A lysine on a helix of the regulatory protein RecX, from Nitrospirota, offers a binder both a positive charge and a long hydrocarbon stem. Around it lies a hydrophobic patch with a largely basic rim.

Target sequence: MAGQVAKSKDEHKLVNNTALKLLAICDRSKGDLRDRLLKKGYSAEVVEEVLNRLESKGYLNDSSFALRFAADAVRRKNLGPDAVRSRLLKKGIKGELMEETIRNVFQDNDEADIARKALSKVYRKNISQQKEIKRLSDYLRRRGFSYDIIRKTIGEIKEEDNDI

Starting minibinder, 88 residues: MEFFFIKFDEEEKKEARETFKNMKGKDQGAYKSPIYFLLYIDSFFKNSPGFLPKLEEFTDEFFSKKFPPHFAPVMIEYLKNLKEEFEQ

A model of the two together, with the target as the first chain:
């Protein structure tokens, strides 16, 4: 114990600096950061102590991270709820926090509006045909939009083409 | 990419580049991403007294113009720790 104090103190400093470096690179959940530090071979006890300290300082905040990550996915990448859910899982956000985050983001960002923005980036000036409708529907499905939103927004395109 | 004191693996370099691409306000010059800012700071530790920006110039306001504001306290603490390691 006394003979190992310097070594334990050195590991705490190394883990802390590694964690700060990783956070300076990009936003992360506590779980994702834990997994990365453990993969580097640091002791679980020291990793947890550092993570708790960083959380108490506000450098880790899963609720804030989840909201920022989901908002970016919706507003910048025009993704629907299912795609946002999948990406949150990959970033270590799951369960009630994940679902609450999705509800909050789509309360502030109407899913149909996001779907329309996604369509505007791939829509071609074409004659309304069954193949084009299927292509656009499949595109929105892959981006995680609900069936009802896909049907609504594709229906709007069909109505607009009739006005031409 | 080679740093004087700061080591990044390939996944970390990829993440840093992606973070930069996702940032609003891409008009940062030498501070195009966390990696480029850390490169600048790494160069600072190599070329110190005649090249010195003072650490107090790296304020929350400074970082919020270049990066999302939640990075500021993390970056400031990391820079202080790097300075201490360099001075050993």
């Amino acid at each position: 114990m006394a003979g190992q104090v310097a070594k334990s103190k050195d590991e705490h400093k190394l883990v802390n600096n590694t964690a700060l470096k990783l956070l300076a690179i990009c936003d992360r959940s506590k779980g994702d950061l834990r997994d990365r530090l453990l993969k580097k071979g640091y002791s679980a006890e020291v990793v947890e102590e550092v993570l708790n300290r960083l959380e108490s300082k506000g450098y880790l905040n899963d609720s804030s991270f989840a909201l920022r990550f989901a908002a970016d996915a919706v507003r910048r990448k025009n993704l629907g709820p299912d795609a946002v859910r999948s990406r949150l899982l990959k970033k270590g956000i799951k369960g009630e926090l994940m679902e609450e985050t999705i509800r909050n983001v789509f309360q502030d960002n109407d899913e149909a509006d996001i779907a329309r923005k996604a369509l505007s980036k791939v829509y071609r000036k074409n004659i309304s045909q069954q193949k084009e409708i299927k292509r656009l529907s499949d595109y929105l499905r892959r981006r995680g939009f609900s069936y009802d939103i896909i049907r609504k927004t594709i229906g709007e395109i069909k109505e607009e083409d009739n006005d031409i | 990419m080679e740093f004087f004191f700061i080591k990044f693996d390939e996944e970390e370099k990829k993440e840093a580049r992606e973070t930069f691409k996702n940032m609003k306000g891409k008009d940062q010059g030498a501070y195009k991403s966390p990696i480029y800012f850390l490169l600048y700071i790494d160069s600072f530790f190599k070329n110190s007294p005649g090249f010195l920006p003072k650490l107090e110039e790296f304020t929350d306001e400074f970082f919020s113009k270049k990066f999302p504001p939640h990075f500021a306290p993390v970056m400031i603490e990391y820079l202080k720790n790097l300075k201490e390691e360099f001075e050993q």

That lysine is the target's Lys21. The binder's first helix brings glutamates to it and to the target's Arg28, Arg36 and Lys40, while its fourth helix covers the target's Leu20, Leu23, Ala24 and Tyr59. All structures and changes in binding here are computed, not measured. Each step is compared with the reference, the best design so far.

What happens on changing histidine 70 to glutamate, in the binder's fourth helix? Predicted binding is greatly reduced. His70 hydrogen-bonds to the target's Asp27 and rests against its Arg68, whereas the mutant cannot be placed reliably. Setting one carboxylate beside another probably turns attraction into repulsion.

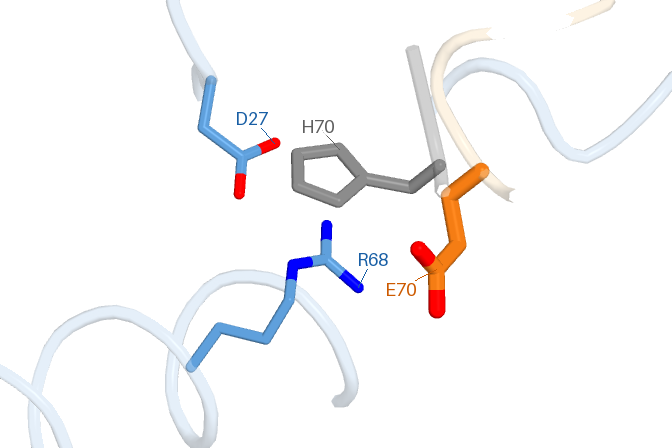
Histidine 70 to glutamate, laid onto the reference pose, with the old side chain gray, the new one orange and the target's Asp27 and Arg68 blue. Throughout, dashed lines are the polar contacts of just the one model drawn; only those that persist from model to model count as bonds in the text.

How does lysine 54 to glutamate, in a binder loop, fare? It reduces predicted binding. Neither side chain keeps steady contact with the target. The binder's Glu85 loses its hydrogen bond to the target's Asn17, but nothing local explains why.

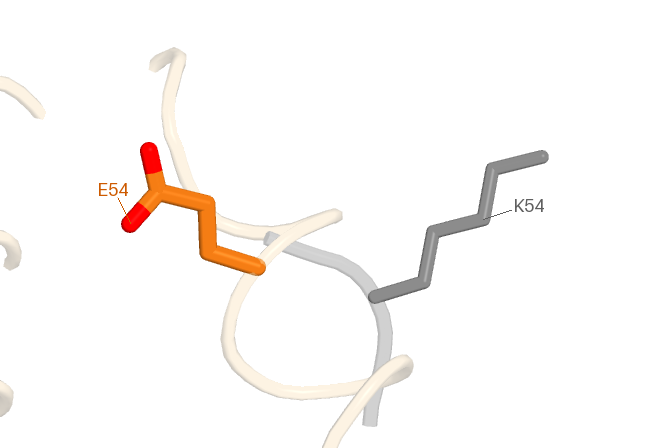
Lysine 54 to glutamate, with no target residue near enough to draw.

What about glutamine 88 to leucine, at the binder's C terminus? Predicted binding is reduced. Again neither residue engages the target and Glu85 loses its hydrogen bond, with no evident link to the mutation.

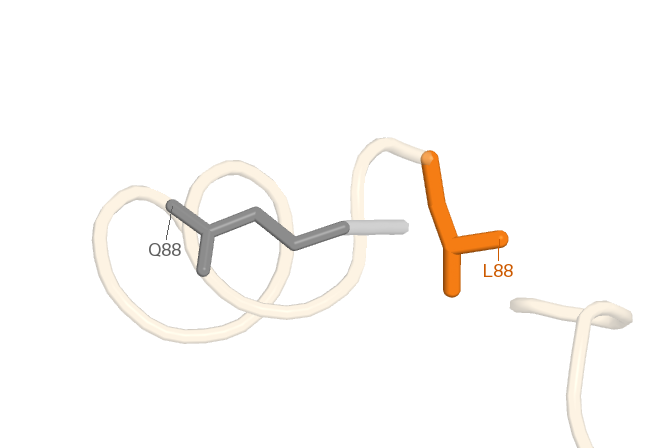
Glutamine 88 to leucine, with no target residue in range.

What follows from glutamate 12 to glycine, in the first helix? Predicted binding is sharply reduced. Glu12 forms salt bridges with the target's Lys21 and Lys40 and lies against its Leu22 and Ile25. Glycine can supply none of this and may also loosen the helix; no trustworthy pose emerges.

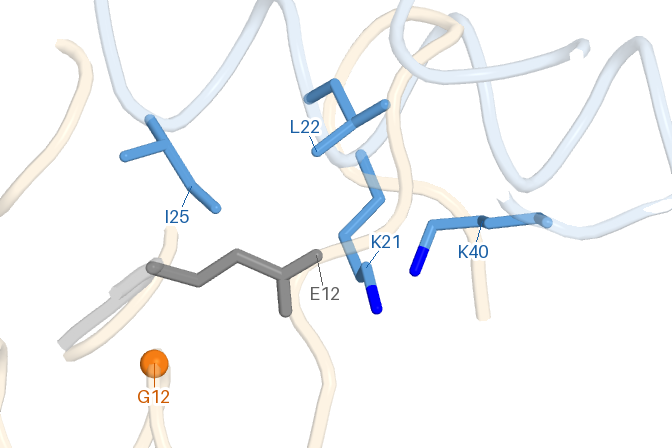
Glutamate 12 to glycine on the reference pose, beside the target's Lys21, Leu22, Ile25 and Lys40.

What does phenylalanine 8 to leucine do, in the loop before the first helix? Predicted binding is improved, and this design becomes the reference. Leucine touches the target's Lys21 and Ile25, as phenylalanine does. In addition, the binder's Ile35 now meets the target's Ala24 and Ile25, with a hydrogen bond between its backbone and that of Ala24. The smaller side chain may let the second helix settle closer.

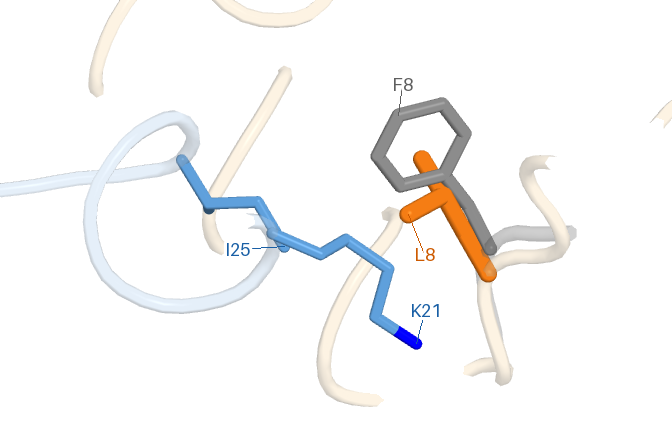
Phenylalanine 8 to leucine, with the target's Lys21 and Ile25.

With Leu8 carried forward, what comes of valine 74 to leucine, in the fourth helix? Predicted binding is greatly reduced. Both residues contact the target's Leu20, Leu23 and Tyr59, and the backbone of the binder's Pro73 even gains a hydrogen bond to Tyr59. The contacts do not explain the loss, though leucine may be too long for this spot.

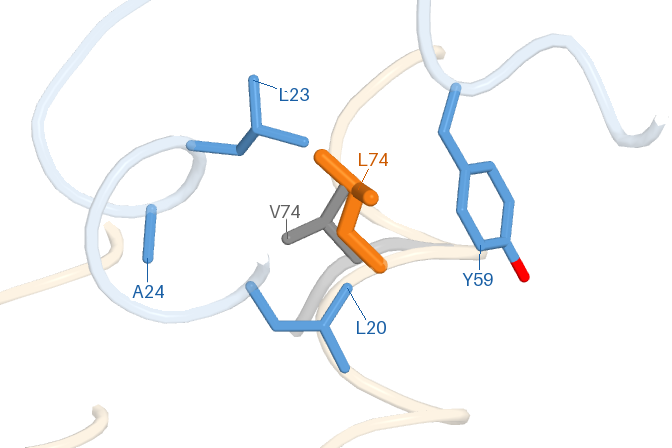
Valine 74 to leucine, among the target's Leu20, Leu23, Ala24 and Tyr59.

How does the design respond to glutamate 85 to tyrosine, late in the fourth helix? Its predicted binding is much reduced. In this reference Glu85 leans on the target's Lys13, while tyrosine finds no steady partner. The binder's His70, Val74 and Tyr78 also lose contacts, suggesting a disturbance along the helix.

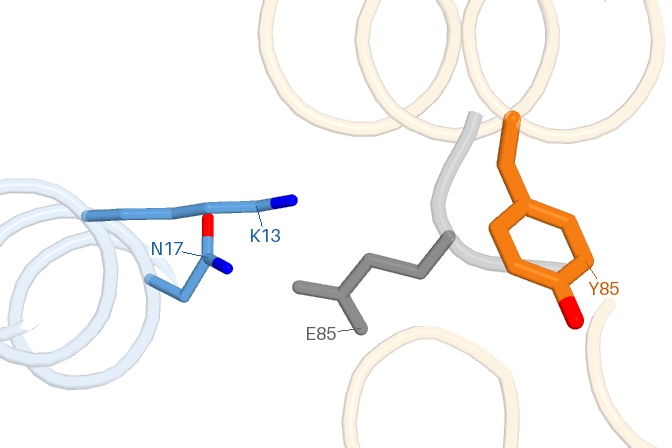
Glutamate 85 to tyrosine, near the target's Lys13 and Asn17.

Back in the first helix, what is the effect of glutamate 12 to methionine? Predicted binding is sharply reduced, and the binder's placement becomes uncertain. Methionine suits a helix and could supply hydrophobic contact, but cannot form salt bridges with the target's lysines. Together with the glycine step, this points to a need for the negative charge.

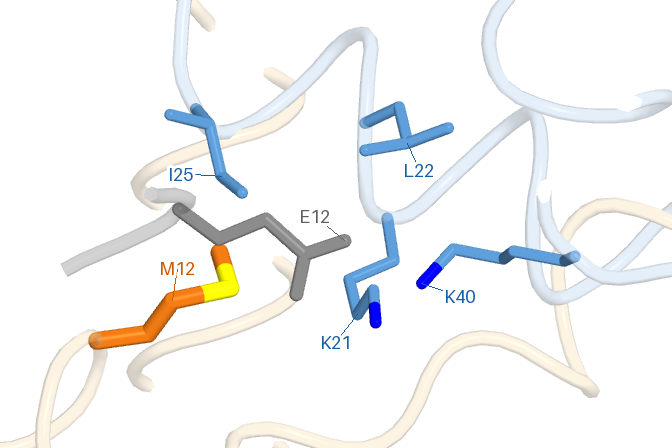
Glutamate 12 to methionine on the reference pose, beside the target's Lys21, Leu22, Ile25 and Lys40.

What results from glutamate 77 to lysine, in the fourth helix? The mutation greatly reduces predicted binding. Glu77 pairs with the target's Arg53 and Lys57, hydrogen-bonds to its Tyr59 and lies against its Leu20. Lysine merely grazes Leu20 and Tyr59, probably because the basic rim repels it.

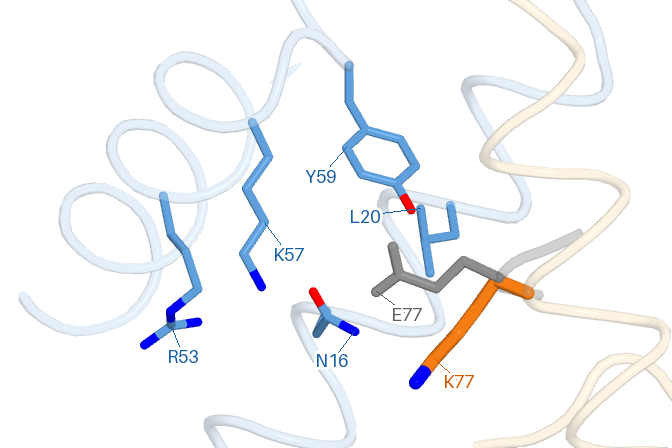
Glutamate 77 to lysine, facing the target's Leu20, Arg53, Lys57 and Tyr59.

And next door, tyrosine 78 to arginine? Predicted binding is strongly reduced. The tyrosine spreads over the target's Asn17, Leu20 and Lys21; with arginine there is no dependable pose. Losing a flat ring and adding positive charge beside Lys21 could both contribute.

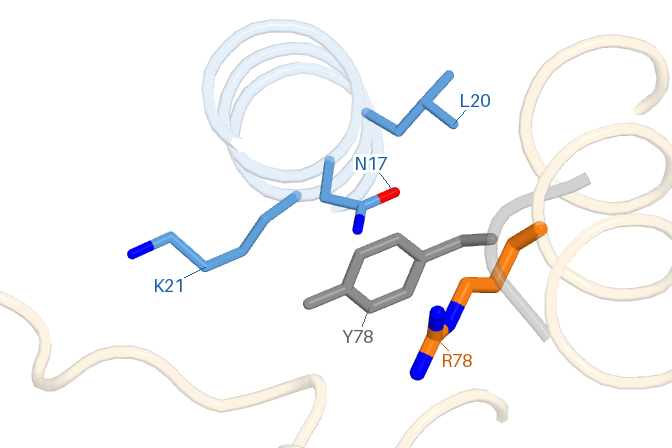
Tyrosine 78 to arginine, with the target's Asn17, Leu20 and Lys21.

Where does isoleucine 35 to methionine, in the second helix, lead? To improved predicted binding and a new reference. Methionine keeps the contacts with the target's Ala24 and Ile25, including the backbone hydrogen bond, and also reaches its Lys21. The longer, flexible chain seems to fit this surface better, even though the binder's Ile6 lets go of Lys21.

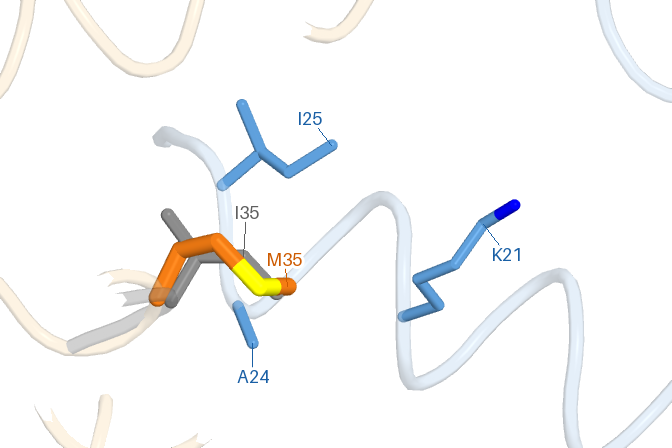
Isoleucine 35 to methionine, with the target's Lys21, Ala24 and Ile25.

With Leu8 and Met35 in place, how does proline 73 to lysine fare in the fourth helix? Predicted binding is reduced. Lysine retains proline's contact with the target's Tyr59 and adds a hydrogen bond to the backbone of its Lys57. However, the binder's Glu77 loses its salt bridges to the target's Arg53 and Lys57, which probably outweighs the gain.

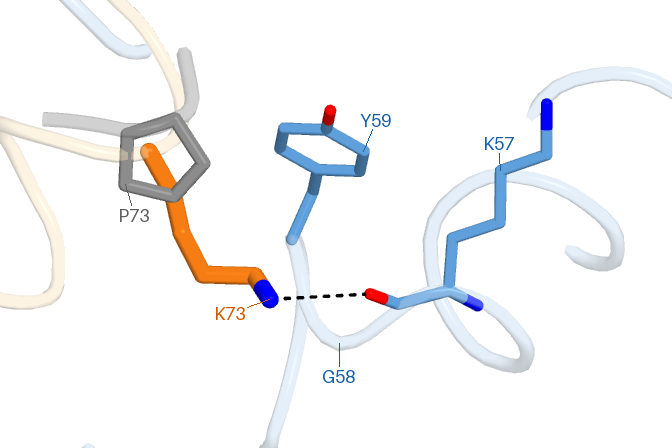
Proline 73 to lysine, near the target's Lys57, Gly58 and Tyr59.

What does histidine 70 to glutamate do in this reference? Predicted binding is again greatly reduced. The pose shifts, taking position 70 from the target's Asp27 and Arg68 to its Leu20 and Tyr59, with a salt bridge to its Arg53. Meanwhile the binder's Lys7, Leu8 and Glu12 lose interactions with the target's Lys21. Repulsion from Asp27 would fit both steps at this position.

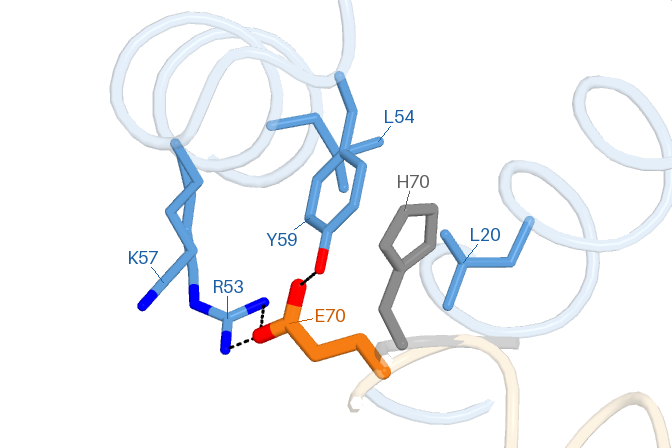
Histidine 70 to glutamate in the new pose, near the target's Leu20, Arg53 and Tyr59.

How does valine 74 to leucine behave alongside Met35? Here too, predicted binding is much reduced. Valine touches the target's Leu20, Leu23, Ala24 and Tyr59, but leucine keeps only Leu20 and Tyr59, and the binder's His70 comes away from the target's Asp27 and Arg68. The extra bulk plausibly keeps the helix from seating.

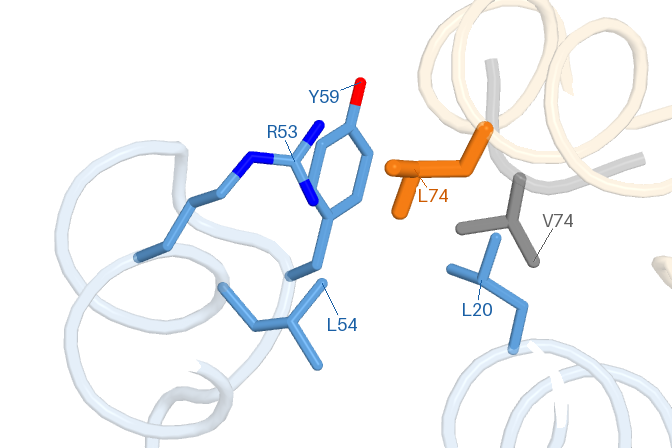
Valine 74 to leucine in the new pose, near the target's Leu20, Arg53, Leu54 and Tyr59.

What happens with glutamate 11 to methionine, in the first helix? Predicted binding is essentially unchanged, and the reference keeps Glu11. A salt bridge to the target's Arg36 gives way to a glancing contact. That bridge may be dispensable because the binder's Glu15 also pairs with Arg36.

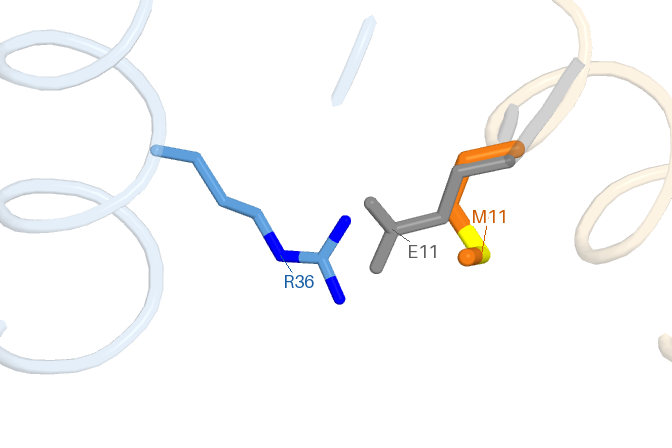
Glutamate 11 to methionine, beside the target's Arg36.

What about glutamate 85 to histidine, in the fourth helix? Predicted binding is sharply reduced. In the current reference Glu85 hydrogen-bonds to the target's Asn17, whereas histidine, like tyrosine, makes no lasting contact. A flexible, acidic side chain appears to suit this edge better than a ring.

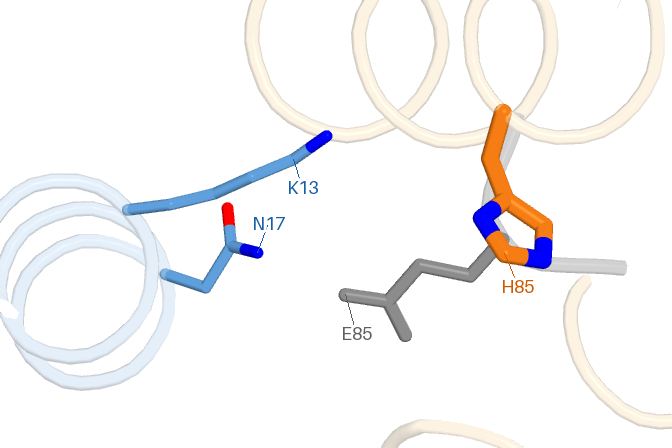
Glutamate 85 to histidine, near the target's Lys13 and Asn17.

What is the effect of phenylalanine 63 to leucine, in the third helix? It greatly reduces predicted binding. Neither residue steadily touches the target, yet the binder's His70 loses the target's Asp27, and Val74 loses the target's Ala24. The cause is presumably indirect: Phe63 may support the fold that positions the fourth helix.

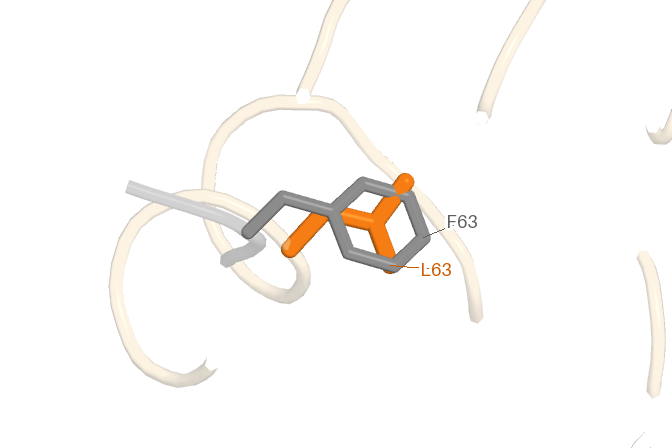
Phenylalanine 63 to leucine, with no target residue close enough to show.

The best design overall carries two mutations, phenylalanine 8 to leucine and isoleucine 35 to methionine. Its predicted binding is greatly improved over the start, and its interface is modelled with confidence.

Final sequence: MEFFFIKLDEEEKKEARETFKNMKGKDQGAYKSPMYFLLYIDSFFKNSPGFLPKLEEFTDEFFSKKFPPHFAPVMIEYLKNLKEEFEQ

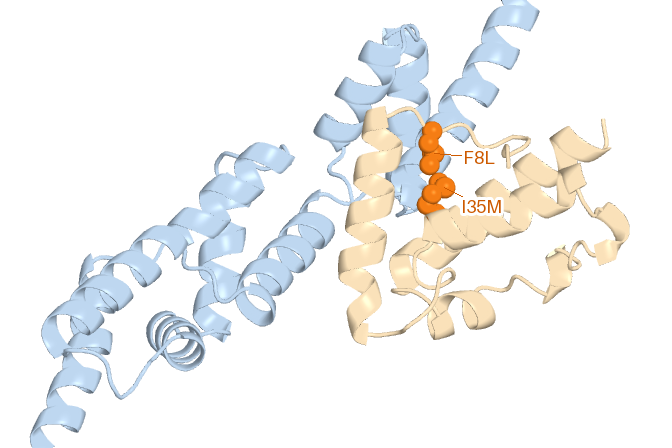
The final complex, with the target pale blue, the binder pale orange and the binder's Leu8 and Met35 as orange spheres.

The predictions favor a binder that meets the target's basic rim with acids: Glu12 for the target's Lys21 and Lys40, and Glu77 for its Arg53 and Lys57. The binder's Glu15 also forms salt bridges, though it is untested, while Glu11 tolerates methionine. At the polar edges, they favor His70 against the target's Asp27 and Glu85 near its Asn17.

Over the hydrophobic patch, the preferred binder side chains are closely sized: leucine at 8, methionine at 35, a compact valine at 74 and a tyrosine ring at 78. The things to avoid are an acid at 70, loss of the acid at 12, positive charge at 73, 77 or 78, extra bulk at 74 and rings at 85. Positions away from the interface also call for care, since the mutations at 54, 63 and 88 all reduce predicted binding.